# Reshaping a nanobody against a Myb-like domain

The surface covered by this nanobody was largely helical, with small alanines and aliphatic side chains lying beside polar and charged groups. It belonged to the Myb-like domain of chicken (Gallus gallus) Myb/SANT-like DNA-binding domain-containing protein 2. All structures, and all judgments of whether binding rose, fell or held, were computed rather than measured.

Target sequence: SWTPAETNALIAVWGNERLVEARYQQLEGAGTVFGSKAPGPAMYERVSRALAELGYERTPSQCRERIKTLR

Starting nanobody: EVQLVESGGGLVQPGRSLTLSCAASGFTVSEYMMGWYRQAPGKQRELVAAIIGLATVYADSVKGRFTISRDNAKNSIYLQMNSLRPEDTALYYCAKFSSLSGYSSSGGPRLYWGQGTQVTVSS

The predicted pose of the binder on its target:
Amino acid sequence: SWTPAETNALIAVWGNERLVEARYQQLEGAGTVFGSKAPGPAMYERVSRALAELGYERTPSQCRERIKTLR
Amino acid sequence: EVQLVESGGGLVQPGRSLTLSCAASGFTVSEYMMGWYRQAPGKQRELVAAIIGLATVYADSVKGRFTISRDNAKNSIYLQMNSLRPEDTALYYCAKFSSLSGYSSSGGPRLYWGQGTQVTVSS
């Protein structure tokens, strides 16, 4: 099961990734030429990668399912 | 060129405090997840604290004693370490994660960390 530290990290990373996606949608919607590509892998793949950088081994599917239980 | 320069380490008695600093260049600290790792002799490097957009996360062993912060004007992050214990003895590294904070474009570079600053807590 998810420890409190892992859960807090997931919430922080997931919240940050939502901001990243919203930022890209805002820039595209405002007609701003951005010269770069849209954000890379699907959001939960990015969440999983960020958790791995923090030392937590959780798959994108595990991250998505945990977030569902927290909403 | 990405550079991270840690400072503020030293030898202190148990129960004392230290503040570590990390001056960054070559990128903007607010655009990336940033953090502190530590590595004691014979152990693997472990996460101590990270600042992720507006949120902070801590290892269970330091929660309540350590505080990570960011100063965007100085392009720096800090680690305030209170109530230091001998088990906090380690080489402390500032890290720039490859993952982005909420205001940056995708395609971020690889994980970087500096040379480290030594913290030794001993009687």

Numbering runs sequentially along each chain and follows no antibody scheme. At the start, the binder's second complementarity-determining loop (CDR2) laid Val57 against target Ala9, Ala55 against target Ala12, and Ile52 against target Ala12, Val13 and Asn16. Binder Met33, Leu47 and Phe97 gathered around target Leu54, while binder Tyr37 and Ser98 hydrogen-bonded to target Glu53. Each step made one or more replacements in the parent, the best design up to that point.

## Step 1: F97H+G108P

With F97H+G108P in place, predicted binding rose sharply. In CDR3, His97 kept the phenylalanine's contacts with target Glu53 and Leu54 and added a hydrogen bond to Glu53, which a phenyl ring cannot supply. Binder Pro108, like the glycine, made no steady contact, but may have stiffened the loop. The pose shifted, bringing binder Asp60 to target Ala5 and binder Pro109 to target Glu53. Both replacements were carried forward, their separate contributions unknown.

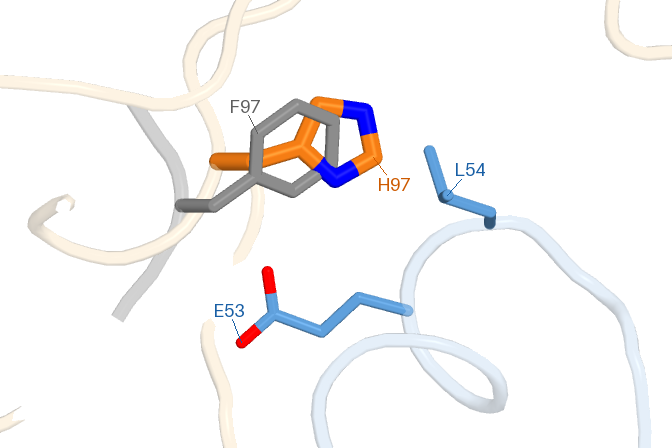
F97H is shown with the old side chain gray, the new one orange, and target Glu53 and Leu54 blue. These views use one predicted model apiece and draw its polar contacts as dashes; only those that persist from model to model count as bonds in the text.

## Step 2: H97F+Y103G+P108G

In the presence of H97F+Y103G+P108G, modelled binding appeared greatly diminished. The variant reversed the previous step, losing the hydrogen bond from His97 to target Glu53. It also removed the binder's Tyr103 ring from target Val20, Lys37 and Pro39. Either loss, or the flexibility of the added glycines, could have contributed.

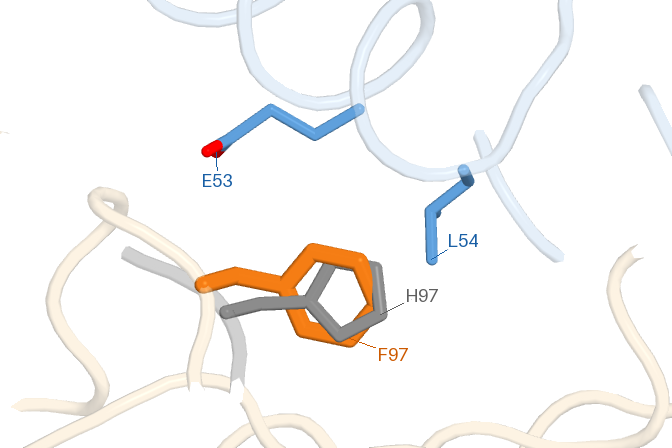
H97F is shown beside target Glu53 and Leu54.

## Step 3: A55I

Predicted engagement of the target by the A55I variant waned markedly. Isoleucine met target Ala12, as alanine had, but binder Asp60 and Leu100 lost their packing against target Ala5 and Asn16, respectively. A bulky, branched side chain probably fitted poorly where a methyl group had allowed close approach to the helix.

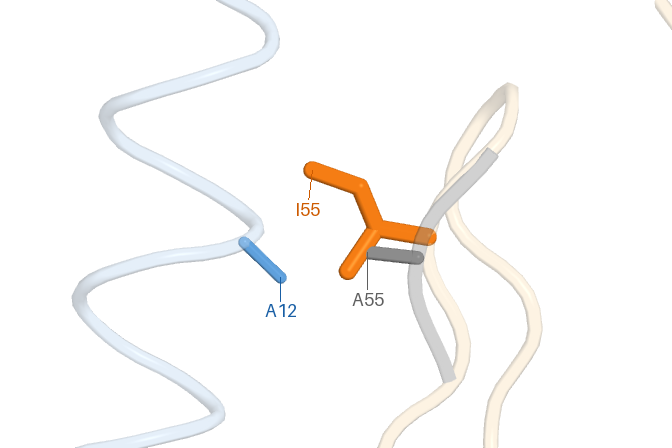
A55I is shown with target Ala12.

## Step 4: L100Y+G102N

For L100Y+G102N, the computed binding verdict was strongly unfavorable. Binder Tyr100 preserved the leucine's contacts with target Asn16. Where glycine had only grazed the surface, Asn102 hydrogen-bonded to target Glu17 and Arg46, although binder Pro109 left target Glu53. These contacts did not explain so large a decline.

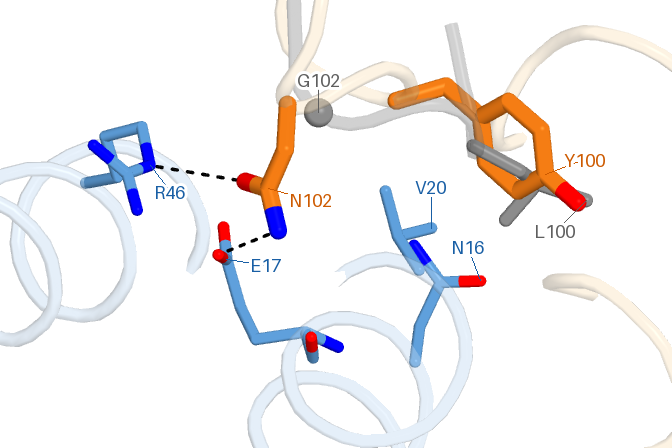
L100Y+G102N is shown with target Asn16, Glu17, Val20 and Arg46.

## Step 5: M33G+P108D

Predicted binding strength for M33G+P108D was lower than for the parent. Glycine removed the methionine's hydrophobic contact with target Leu54, and binder Asp108, like the proline, found no steady partner. The pose moved, and binder Asp60 parted from target Ala5. Lost packing and looser loops were both plausible causes.

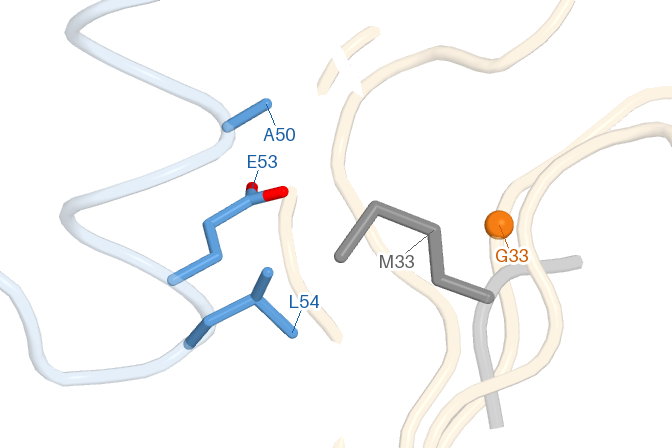
M33G is shown near target Ala50, Glu53 and Leu54.

## Step 6: L100P

With L100P in place, computed binding fell. Binder Leu100 had rested against target Asn16 and hydrogen-bonded to it through the backbone, whereas proline only brushed it. Proline lacks an amide hydrogen and restricts backbone geometry, either of which could have cost that bond.

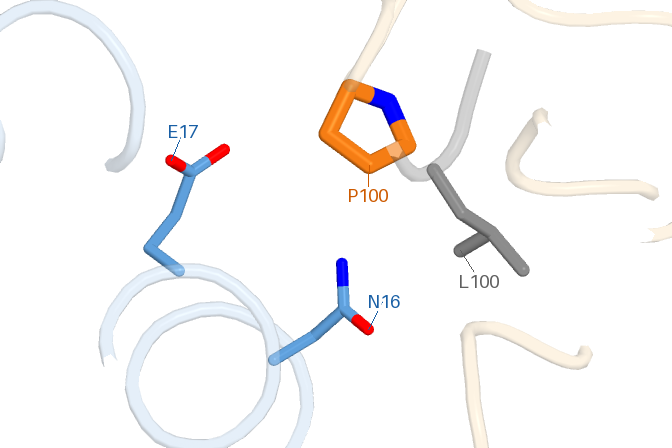
L100P is shown with target Asn16 and Glu17.

## Step 7: H97F+S101V+G102T

In the presence of H97F+S101V+G102T, predicted binding appeared essentially unaffected. Binder Phe97 lacked the histidine's hydrogen bond to target Glu53, and binder Thr102 remained peripheral. Val101, replacing a scarcely engaged serine, lay against target Asn16 and took over the backbone bond from binder Leu100. Gains may have offset losses, and the parent was retained.

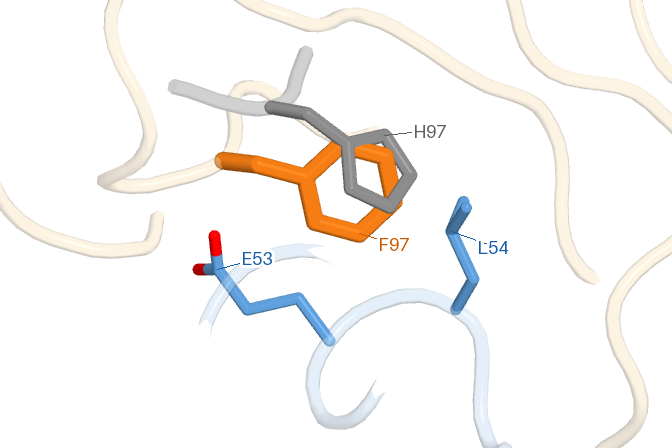
H97F is drawn with target Glu53 and Leu54.

## Step 8: A59F+L100S

Modelled engagement by the A59F+L100S variant weakened greatly. Binder Ala59 had skimmed target Ala5, but phenylalanine found no lasting contact, and neighboring Asp60 lost its hold on that alanine. Binder Ser100 gave up both packing and backbone bonding with target Asn16. The damage could have arisen at either site.

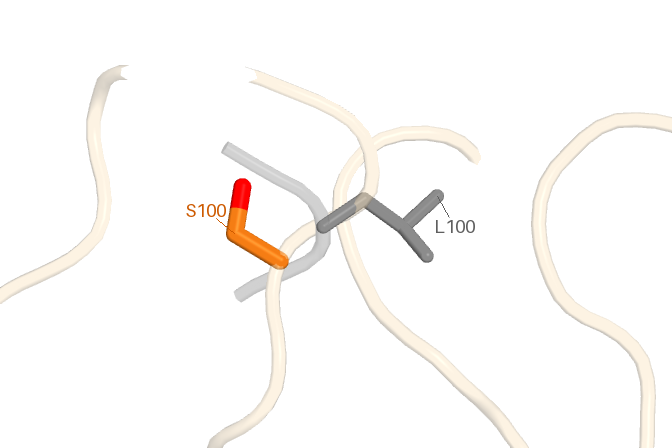
L100S is shown with the old binder laid onto the new pose and no target residue close enough to draw.

## Step 9: M33W

For M33W, the predicted binding verdict was unfavorable. Tryptophan kept the methionine's contact with target Leu54 and also reached target Val13 and Ala50. However, binder Ile52 left target Ala12, and binder Leu100 left target Asn16. The large indole seemed to gain its reach by disturbing other contacts.

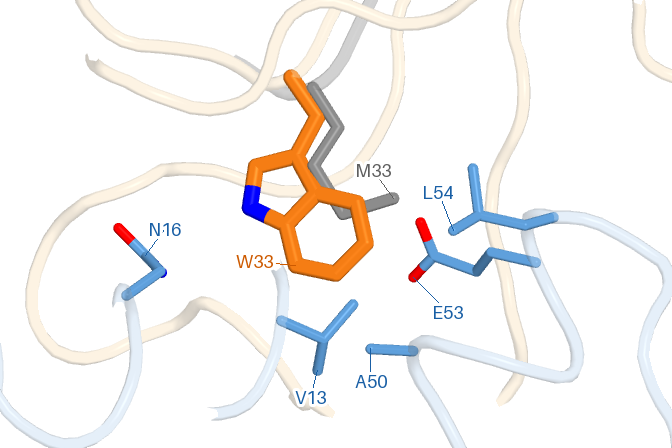
M33W is shown among target Val13, Asn16, Ala50, Glu53 and Leu54.

## Step 10: Y58V

Computed binding strength for Y58V seemed about level with the parent. Both tyrosine and valine made only glancing contact with target Ala5, suggesting that this binder side chain contributed little. The replacement was not kept.

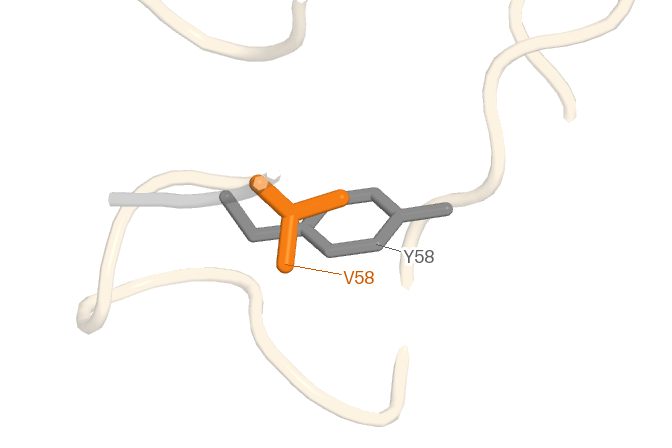
Y58V is shown with no target residue near enough to draw.

## Step 11: L100Q+Y103Q

With L100Q+Y103Q in place, predicted binding stayed roughly level. Binder Gln100 kept the backbone bond to target Asn16 without the leucine's packing, and Gln103 lost the tyrosine's close fit against target Val20, Lys37 and Pro39. New hydrogen bonds from binder Ser99 to target Glu53 may have compensated. The parent remained unchanged.

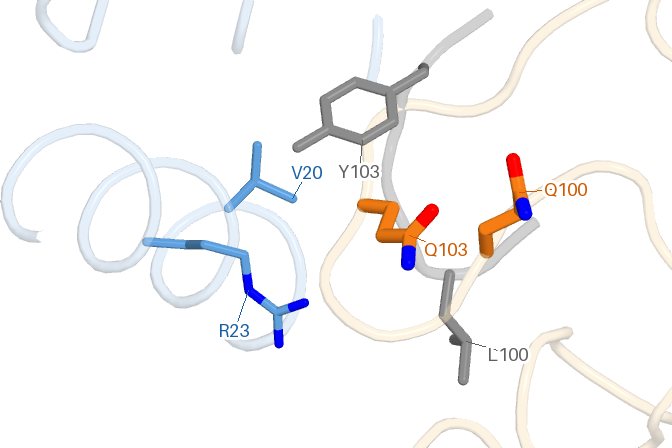
L100Q+Y103Q is shown with target Val20 and Arg23, the old binder laid onto the new pose.

## Step 12: A55I+Y103A+P108E

In the presence of A55I+Y103A+P108E, modelled binding appeared much diminished. Binder Ile55 still met target Ala12, but Ala103 lost the tyrosine's contacts, and Glu108 made no steady ones. The bond between binder His97 and target Glu53 also disappeared. Since A55I alone had been very costly, the other replacements could not be judged here.

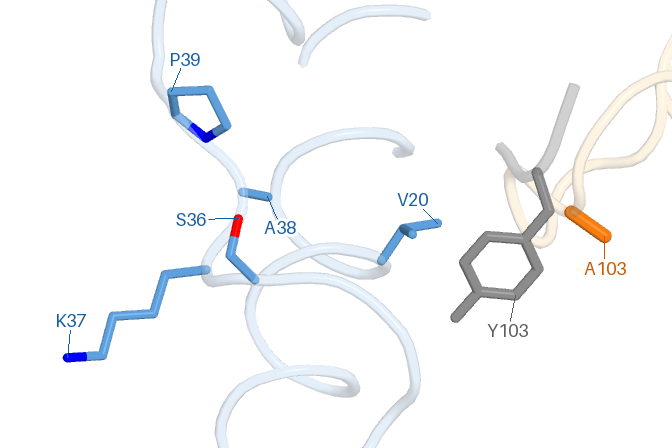
Y103A is shown with target Val20 and Ser36 through Pro39.

## Step 13: L100N+G102R+S104F

Predicted engagement of the target by L100N+G102R+S104F intensified. Binder Ser104 had lacked a steady partner, whereas phenylalanine settled against target Val20, Glu21, Tyr24 and Arg46. Such a patch can suit an aromatic ring, because even its charged residues offer hydrocarbon stems. Binder Asn100 retained the backbone bond to target Asn16, and binder Arg102 lightly touched target Val20 and Arg23. All three replacements entered the new parent.

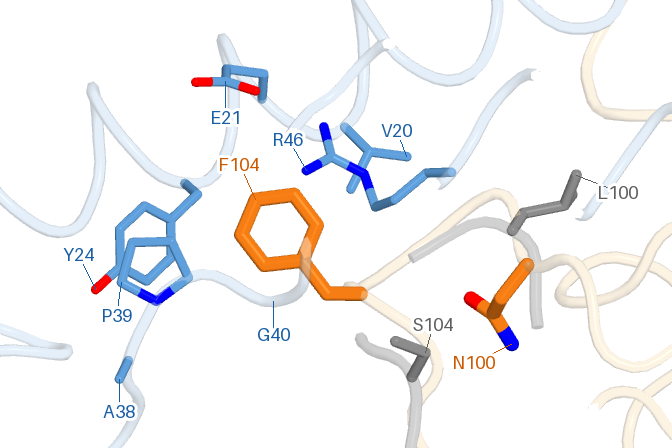
L100N+S104F is shown with target residues including Val20, Glu21, Tyr24 and Arg46, the old binder laid onto the new pose.

## Step 14: F104S

For F104S, the computed binding verdict was unfavorable. Serine only skirted target Val20, Gly40 and Arg46, giving up the ring's broad contact. Because binder Asn100 and Arg102 remained, this reversal isolated a contribution from Phe104, most likely the burial of nonpolar surface.

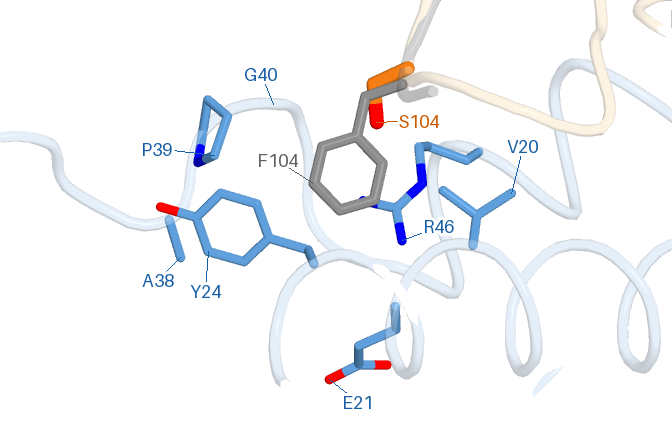
F104S is shown with target residues including Val20, Glu21, Tyr24 and Arg46.

## Step 15: H97F+F104Y

Predicted binding strength for H97F+F104Y was lower than for the parent. Binder Phe97 again forfeited the hydrogen bond to target Glu53. Binder Tyr104 occupied much the same patch as phenylalanine, trading target Glu21 for Pro39. The missing bond was a plausible cause, but a penalty for the added hydroxyl could not be excluded.

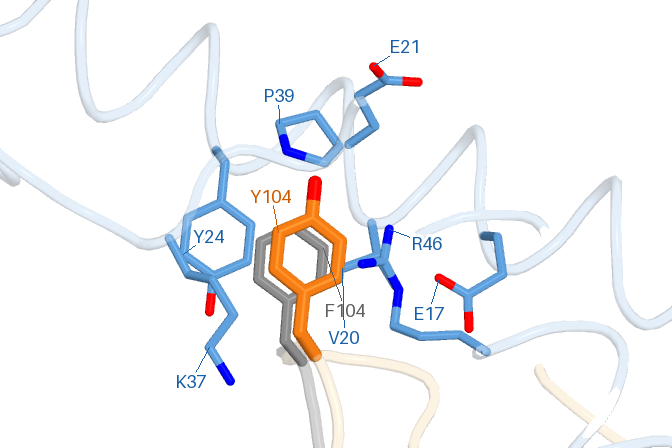
F104Y is shown with target residues including Val20, Tyr24, Pro39 and Arg46.

## Step 16: I52L

With I52L in place, modelled binding fell. Leucine kept the isoleucine's contact with target Asn16 and added target Val13, while binder Asp60 shifted its packing from target Ala5 to Pro4. The contacts offered no clear explanation, though the different branching may have altered how CDR2 sat.

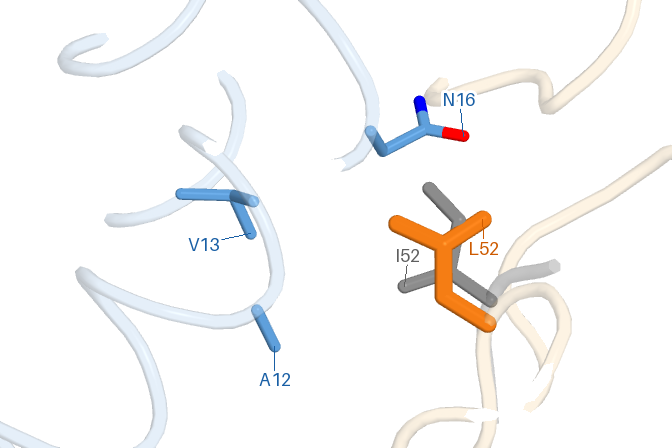
I52L is shown beside target Ala12, Val13 and Asn16.

## Step 17: S101V

In the presence of S101V, predicted binding appeared enhanced. The serine's backbone hydrogen bond to target Arg23 was lost, and valine only grazed target Asn16 and Val20. Elsewhere, binder Ser98 gained hydrogen bonds to target Arg49 and Glu53, and binder Asp60 reached target Pro4. The benefit was therefore probably indirect, with the β-branched valine favoring a better loop shape. Val101 was carried forward.

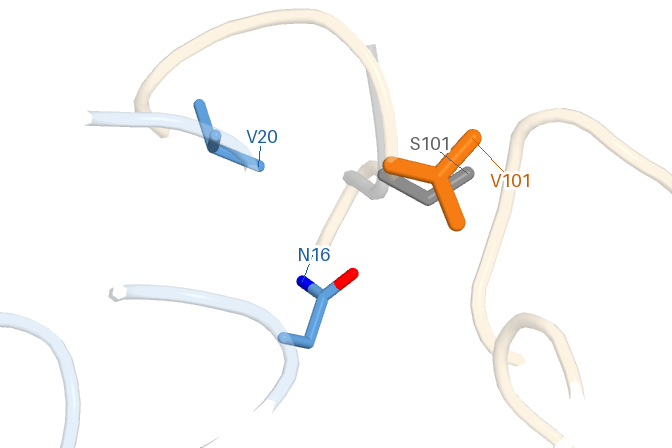
S101V is shown with target Asn16 and Val20.

## Step 18: H97V+R102D+S105D

Computed engagement by H97V+R102D+S105D waned severely. In the parent, binder Arg102 lay near the like-charged target Arg23, and binder Ser105 brushed target Arg49, so aspartates might have seemed complementary. Valine, however, could not reproduce the hydrogen bond from binder His97 to target Glu53. The variant could not be placed reliably on the target, leaving the cause unresolved.

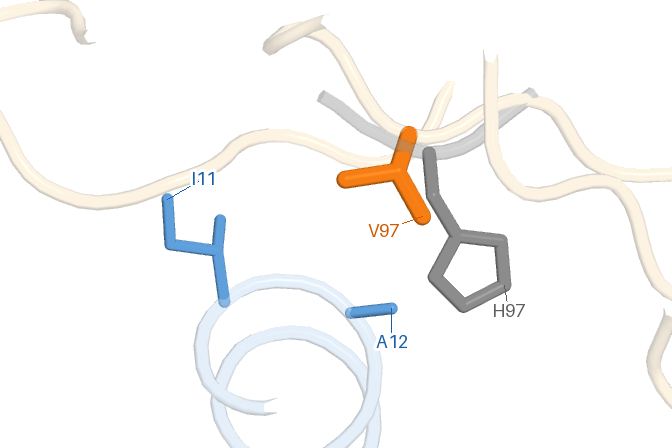
H97V is shown with target Ile11 and Ala12, the old binder laid onto the new pose.

## The resulting design: F97H+L100N+S101V+G102R+S104F+G108P

The best design came from step 17, with all its replacements in CDR3. It was predicted to bind far better than the starting nanobody, and its interface was modelled with confidence.

Final sequence: EVQLVESGGGLVQPGRSLTLSCAASGFTVSEYMMGWYRQAPGKQRELVAAIIGLATVYADSVKGRFTISRDNAKNSIYLQMNSLRPEDTALYYCAKHSSNVRYFSSGPPRLYWGQGTQVTVSS

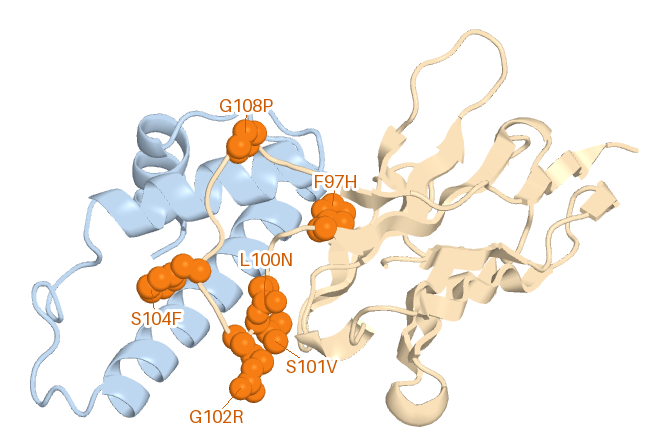
The whole final complex is shown with the target pale blue, the binder pale orange, and side chains that differ from the start as orange spheres.

## What the target wants from a binder

The predictions favored a polar network around target Glu53 and Arg49, supplied by binder Tyr37, His97, Ser98, Ser99 and the backbone of residues 106 to 108. Histidine at 97 offered both packing and hydrogen bonding, although it was never changed alone. They also favored phenylalanine at binder position 104, covering target Val20, Glu21, Tyr24 and Arg46, and valine at 101, apparently for loop shape. Binder position 100 accommodated leucine, glutamine or asparagine with a backbone bond to target Asn16, though keeping that bond did not guarantee success.

Elsewhere, the preferred binder side chains were closely fitted and nonpolar: Met33 against target Leu54, Ile52 against target Asn16, and the small Ala55 against target Ala12. The predictions argued against isoleucine at binder position 55, tryptophan at 33, leucine at 52, proline at 100 and serine at 104. Added bulk was rewarded where it reached a sparsely covered patch, and tended to be penalized where the surfaces already met.